A valine flanked by two glutamates, on a strand running beside a helix, marked this site on a putative thiamin/hydroxymethyl pyrimidine-binding YkoF domain from Prolixibacteraceae. Every structure and binding effect described here was computed rather than measured.

The target: MQVAVEISLYPLSDDFEKPVDTFLSLLANNPTIEVEPGKMSSIISGELADIMQALSQAMEEVFAQSPAVFNLKISNCCPV

The starting nanobody: QVQLVESGGGSVQAGGSLRLSCAASGSTSDLNLLGWFRQAPGKEREGVAALIRYLDNTYYANSVKGRFTVSLDNAKNTVYLQMNSLKPEDTALYYCAAGRRFGRDKLDPGSYDYWGQGTQVTVSA

Co-folded model of the target and the binder:
Amino acid sequence: MQVAVEISLYPLSDDFEKPVDTFLSLLANNPTIEVEPGKMSSIISGELADIMQALSQAMEEVFAQSPAVFNLKISNCCPV
Amino acid sequence: QVQLVESGGGSVQAGGSLRLSCAASGSTSDLNLLGWFRQAPGKEREGVAALIRYLDNTYYANSVKGRFTVSLDNAKNTVYLQMNSLKPEDTALYYCAAGRRFGRDKLDPGSYDYWGQGTQVTVSA
Repeated sequence: MQVAVEISLYPLSDDFEKPVDTFLSLLANNPTIEVEPGKMSSIISGELADIMQALSQAMEEVFAQSPAVFNLKISNCCPV
Repeated sequence: QVQLVESGGGSVQAGGSLRLSCAASGSTSDLNLLGWFRQAPGKEREGVAALIRYLDNTYYANSVKGRFTVSLDNAKNTVYLQMNSLKPEDTALYYCAAGRRFGRDKLDPGSYDYWGQGTQVTVSA
């Protein structure tokens, strides 16, 4: 099932750039998804299962380094 | 829209070095994937090196690892390809490319939206 996910990351640490860079670098190295970075959020496209697995792995790494909040919007109706 | 202009090509003897430059102009703020490709006579265009803007992620073809380095000067919107230990097999027309998304294969031409006209590199034995 092809979906689009808009995701925002809100680090709760003094070094705001490091958790964002860690997250995007992990997504960039995932071969199953496509990422369009934006100013305030990123758009991720691909199979729902692949996206959720990629997010789970990347979120674990971010949370191991820093407290943070993610905000997700997931849709199956607006293909890119 | 976006223009990419390569420079720095030329002729060099095997073992030599060259640095290619690619100046980007126009609507460049959403260019997130930046790469270098090459095409030798009689061969298909192949990916050489790529980077993701603002990240440490770089990608290289196996044939150039350890010899070529891709880098970016964000203030100048200019991508560089430092080519060291050049071989005659590196002789090709080198293209700069840019894309808005970073997909599955950063060295696949289909991942890129904009292309330069190319700069010739010739390496003599």

Residues are numbered sequentially along each chain. The nanobody's CDR2 lay against the target's helix, from Asp21 to Asn29. In CDR3, Phe102 paired its backbone with that target valine, Val35, while Arg101 formed salt bridges with the flanking Glu34 and Glu36. All edits were to the nanobody.

## Step 1: Positions 32, 59 and 101

N32D/Y59F/R101H changed CDR1's Asn32, which rested on target Pro37, Tyr59, which hydrogen-bonded to target Asn29, and the salt-bridging Arg101. The variant was predicted to bind worse than the start and could not be placed reliably. Losing positive charge and adding negative charge near the glutamates may have hurt, though no edit was isolated.

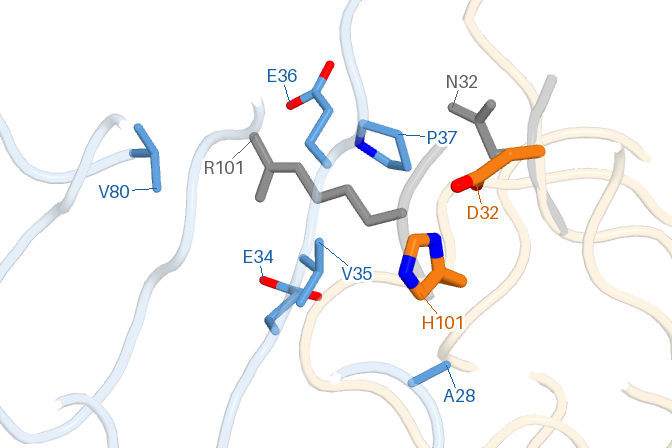
R101H and N32D are overlaid on the earlier pose near target Glu34, Glu36 and Pro37, with old side chains gray, new ones orange and the target blue. The close-ups each come from a single predicted structure, whose polar contacts are dashed; some don't hold up in repeat predictions, and the text doesn't count them.

## Step 2: Lys106

K106N replaced a CDR3 lysine that hydrogen-bonded to the backbone of target Ala28. The model made this variant more likely to bind, and it became the current lead. Asn106 only grazed Ala28, so the contacts leave the gain unexplained.

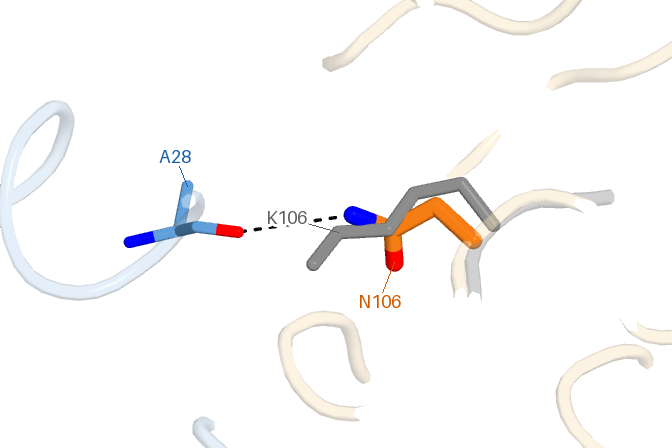
K106N is shown beside target Ala28.

## Step 3: Arg104

R104L altered a residue whose backbone, in the current lead, hydrogen-bonded to that of target Ile33. Predicted binding fell sharply. No dependable pose emerged to show why leucine suited this polar-edged loop so poorly.

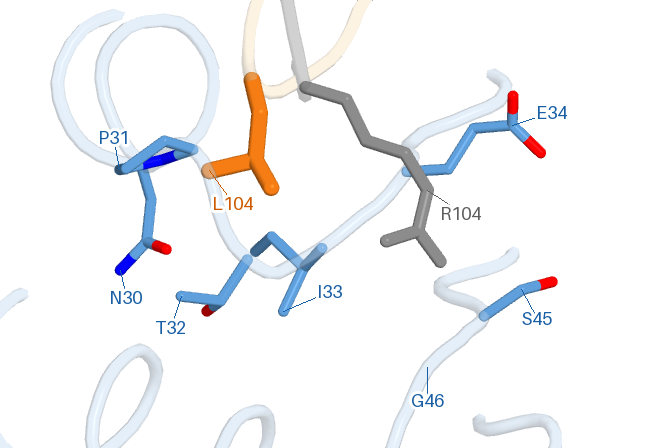
R104L is overlaid on the earlier pose near target Pro31, Thr32 and Ile33.

## Step 4: Positions 104 and 111

R104P/S111R changed the same arginine, plus a CDR3 serine with no lasting target contact. The pair was predicted to bind better and was kept. Pro104 nestled against target Pro31, Thr32 and Glu34, and Arg111 formed a salt bridge with Glu34, although Tyr59 lost its bond to target Asn29. A stiffer loop, the added charge pairing, or both could have helped.

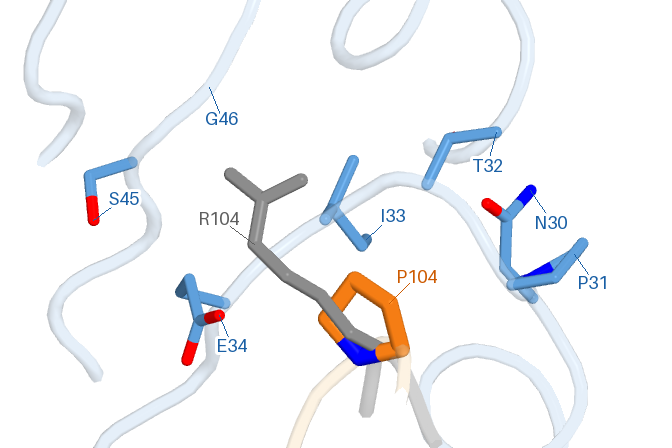
R104P is shown with target Pro31 through Glu34.

## Step 5: Positions 29, 57 and 104

S29R/N57F/P104N replaced Ser29, which brushed target Lys39, Asn57, which hydrogen-bonded to target Ser25 and Asn29, and the new proline. Binding was predicted to be far worse. Arg29 put like charges together at Lys39, Phe57 lay on the helix without those hydrogen bonds, and Asn104 traded packing for a backbone bond to target Glu34. Any of these might have cost.

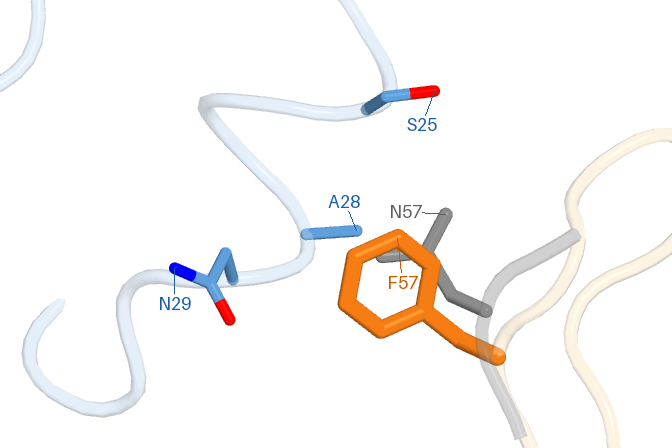
N57F is shown against target Ser25, Ala28 and Asn29.

## Step 6: Positions 30, 54 and 59

D30S/Y54F/Y59W changed Asp30, which had no stable contact, Tyr54, which skimmed target Asp21, and Tyr59, by now bonded to target Ala28's backbone. This variant was more likely to bind, by the model, and took the lead. Trp59 covered Ala28, while Ser30 and Phe54 gained no contacts. A broad ring over a small nonpolar residue plausibly helped, but was not tested alone.

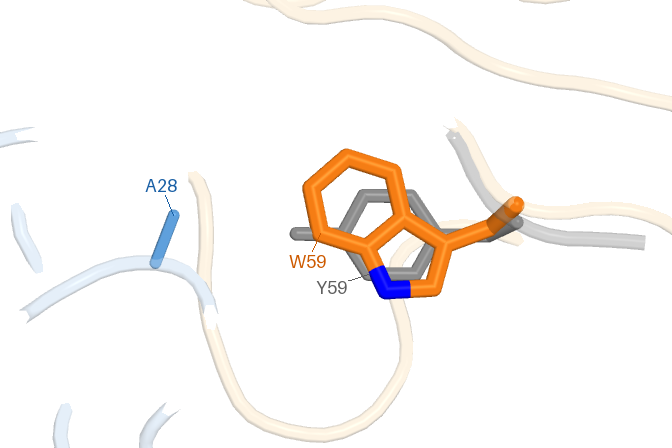
Y59W is shown beside target Ala28.

## Step 7: Positions 53, 55 and 110

R53S/L55A/G110D shortened Leu55, which leaned on target Asp21 and Leu24, and changed two residues without steady contacts. Predicted binding was about the same, so the current lead stayed. Ala55 met target Ser25, and Phe54 reached target Leu24 and Pro37, perhaps compensating for the leucine.

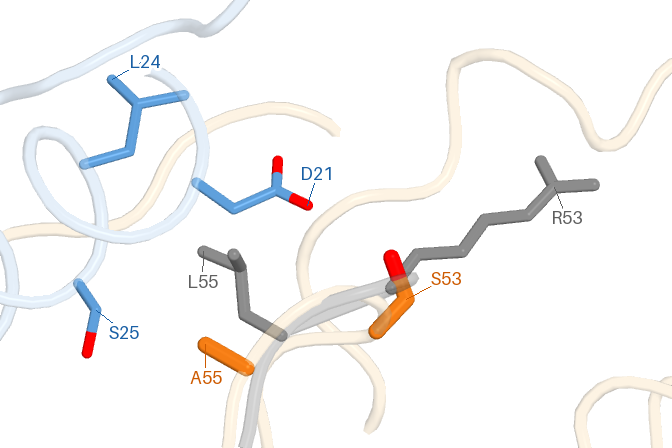
L55A and R53S are shown near target Asp21, Leu24 and Ser25.

## Step 8: Asp105

D105N neutralized a CDR3 aspartate with no persistent target contact. The model saw little difference, and the edit was dropped. Asn105 also stayed clear, suggesting that this charge mattered little.

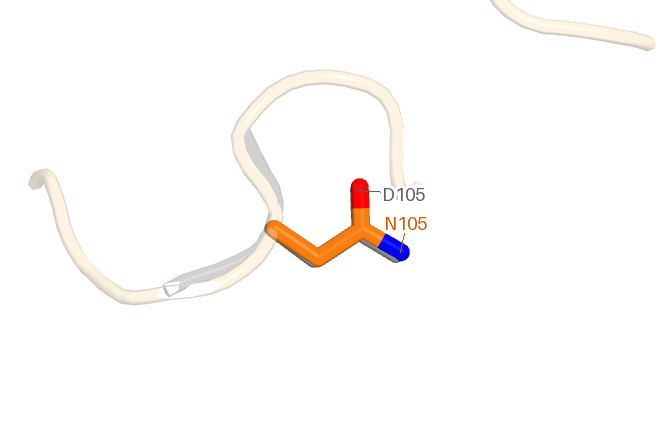
D105N is shown with no target residue close enough to draw.

## Step 9: Positions 52, 55 and 105

I52L/L55A/D105N combined the Leu55 and Asp105 edits with one at Ile52, which lightly touched target Ala28. The variant was about as likely to bind as the current lead, by the model, and was not kept. Leu52 remained marginal, and Phe54 again reached target Leu24 and Pro37, apparently an even trade.

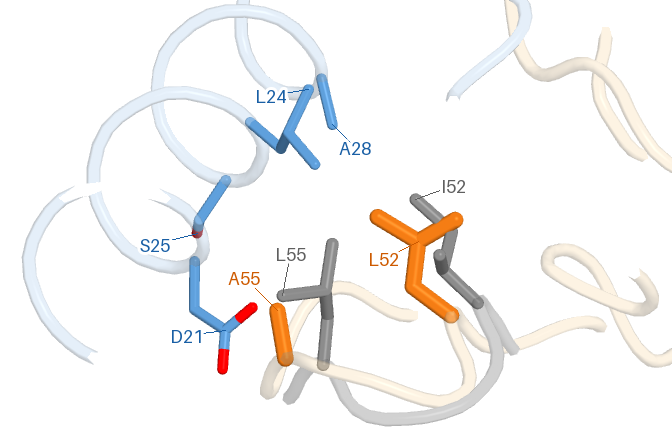
L55A and I52L are shown near target Leu24, Ser25 and Ala28.

## Step 10: Positions 53 and 55

R53S/L55A removed the noncontacting arginine and the leucine on target Asp21 and Leu24. Predicted binding held level, leaving the current lead in place. Ala55 scarcely reached target Ser25, and Phe54 made the same move, so step 7's G110D had probably mattered little.

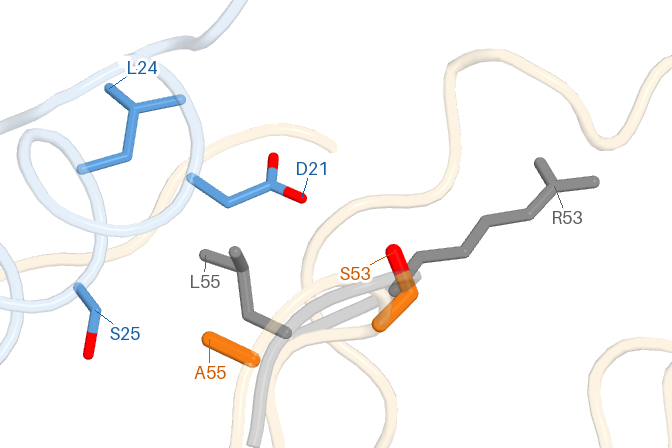
L55A and R53S are shown with target Asp21, Leu24 and Ser25.

## Step 11: Gly103

G103V added a side chain where CDR3 just brushed target Ile33 and Glu34. It was predicted to bind much worse. Val103 pressed on Glu34, and Asn57 lost contact with target Ala28, though Phe54 gained target Leu24 and Pro37. The loop may need glycine's small size or backbone freedom here.

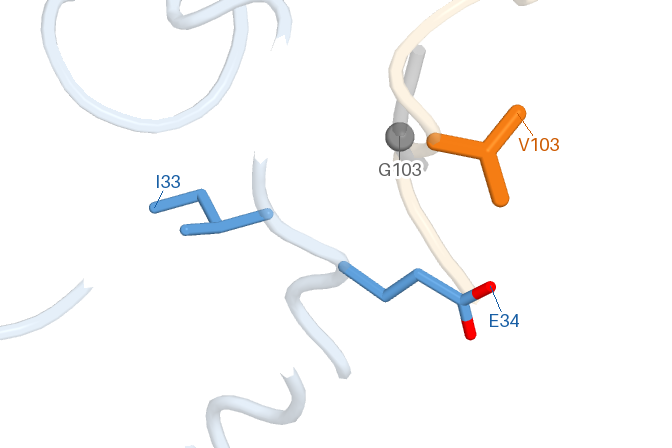
G103V is shown beside target Ile33 and Glu34.

## Step 12: Arg101

R101Y replaced an arginine then lying along target Val35 and Glu36. By the model, binding became far less likely. Tyr101 kept those contacts and even hydrogen-bonded to Glu36, which suggests that positive charge near the glutamates mattered, even without a direct salt bridge.

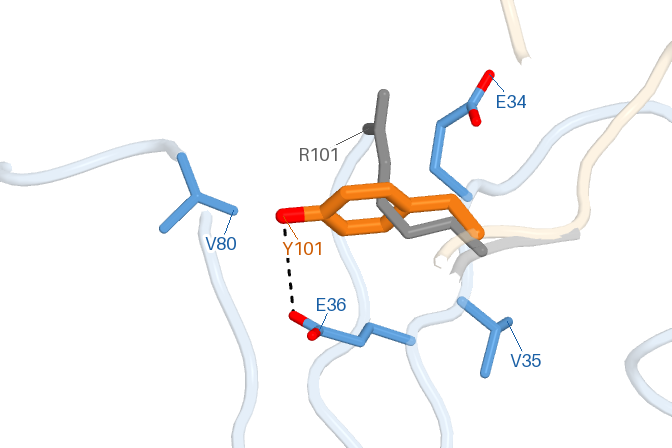
R101Y is shown with target Glu34, Val35 and Glu36.

## Step 13: Positions 104, 105 and 111

P104R/D105G/R111S changed the noncontacting Asp105 and undid step 4, removing the proline on target Pro31, Thr32 and Glu34 and the arginine paired with Glu34. The prediction was for worse binding. Arg104 regained its backbone bond to target Ile33, but Ser111 held nothing, supporting the value of step 4's pair without separating them.

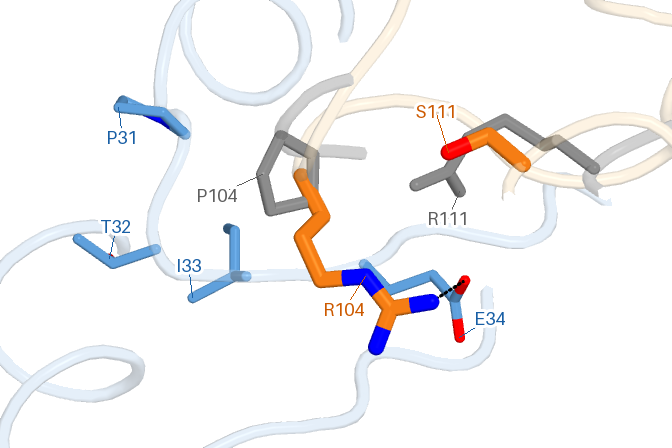
P104R and R111S are shown near target Pro31 through Glu34.

## Step 14: Positions 52, 53 and 55

I52L/R53S/L55A joined edits to Ile52, at the fringe of target Ala28, the noncontacting Arg53, and Leu55, on target Asp21 and Leu24. Together they were predicted to bind better and became the current lead. Ala55 sat on target Ser25, while Phe54 now spanned target Asp21 as well as Leu24 and Pro37. The partial combinations had been neutral, so all three may have been needed to seat the ring.

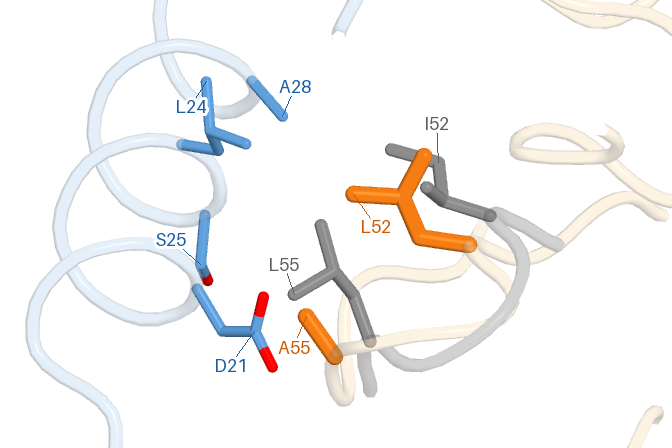
L55A and I52L are shown with target Asp21, Leu24, Ser25 and Ala28.

## Step 15: Phe102

F102V shrank the residue lying among target Leu27, Ala28, Val35 and Pro37. Predicted binding dropped steeply. Val102 kept the backbone bond to Val35, but its packing reached only Ala28, and Phe54, Trp59 and Pro104 also lost contacts. Valine was probably too small to fill this hydrophobic patch.

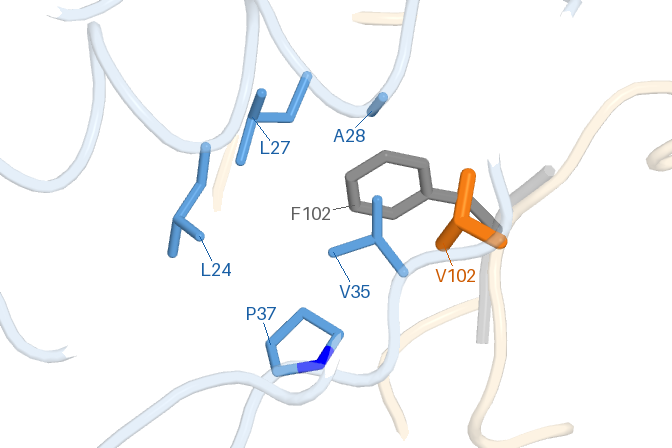
F102V is shown among target Leu27, Ala28, Val35 and Pro37.

## Step 16: Positions 102, 103 and 111

F102K/G103N/R111I replaced that same phenylalanine, the glycine skirting target Ile33 and Glu34, and the arginine paired with Glu34. The variant was far less likely to bind, by the model, and had no trustworthy pose. Charge in a hydrophobic patch, a crowded loop and a missing salt bridge were all plausible causes.

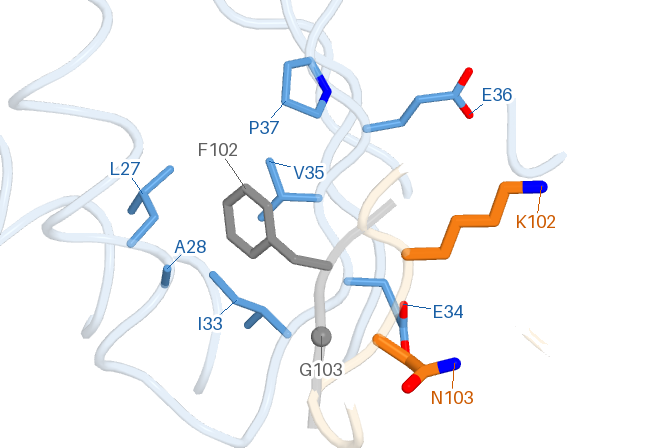
F102K and G103N are overlaid on the earlier pose near target Leu27, Ala28 and Ile33 through Pro37.

## Step 17: Positions 32, 59 and 104

N32Y/W59Y/P104R changed the residues resting on target Pro37, on Ala28, and on Pro31, Thr32 and Glu34, respectively. A large loss of binding was predicted. Tyr32 stayed on Pro37 and Arg104 made new hydrogen bonds, but Tyr59 hardly met Ala28, Phe54 lost target Asp21 and Pro37, and Asn57 lost its bond to target Ser25's backbone. The weakened hold on the helix may have outweighed the gains.

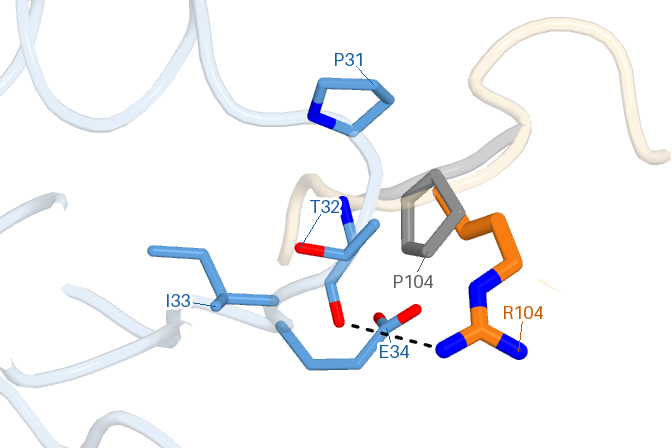
P104R is shown with target Pro31 through Glu34.

## The design and its target

The best design came from step 14 and carried K106N, R104P/S111R, D30S/Y54F/Y59W and I52L/R53S/L55A. It was predicted to bind far better than the start, with a confidently modelled interface.

Its sequence: QVQLVESGGGSVQAGGSLRLSCAASGSTSSLNLLGWFRQAPGKEREGVAALLSFADNTWYANSVKGRFTVSLDNAKNTVYLQMNSLKPEDTALYYCAAGRRFGPDNLDPGRYDYWGQGTQVTVSA

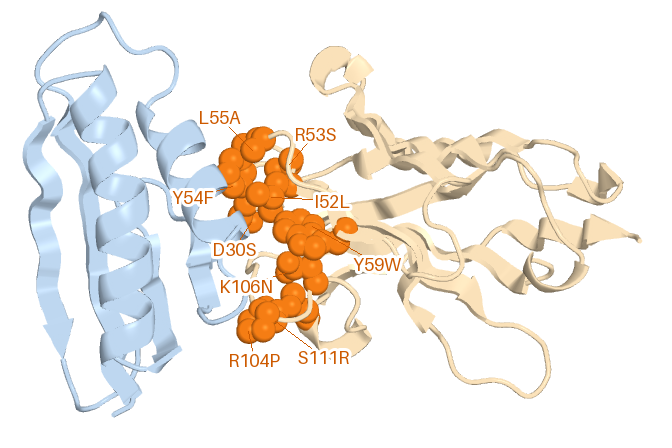
The final complex is shown with the target pale blue, the binder pale orange and the changed side chains as orange spheres.

The predictions favored a large hydrophobic ring at binder position 102, filling the patch of target Leu27, Ala28, Val35 and Pro37, followed by glycine and proline. They favored positive charge at the target's acidic strand, where Arg101 and Arg111 finally paired with Glu34, and Arg100 with Glu36. Along the target's helix, the preferred design had Phe54 on Asp21 and Leu24 beside a small Ala55, polar Asn57 bonding to Ser25 and Asn29, and Trp59 over Ala28.

They argued against shrinking Phe102, adding bulk at Gly103, putting leucine at 104 or neutralizing Arg101. Like charge near target Lys39 and the loss of Asn57's hydrogen bonds also looked worth avoiding, though these were tested only together with other edits.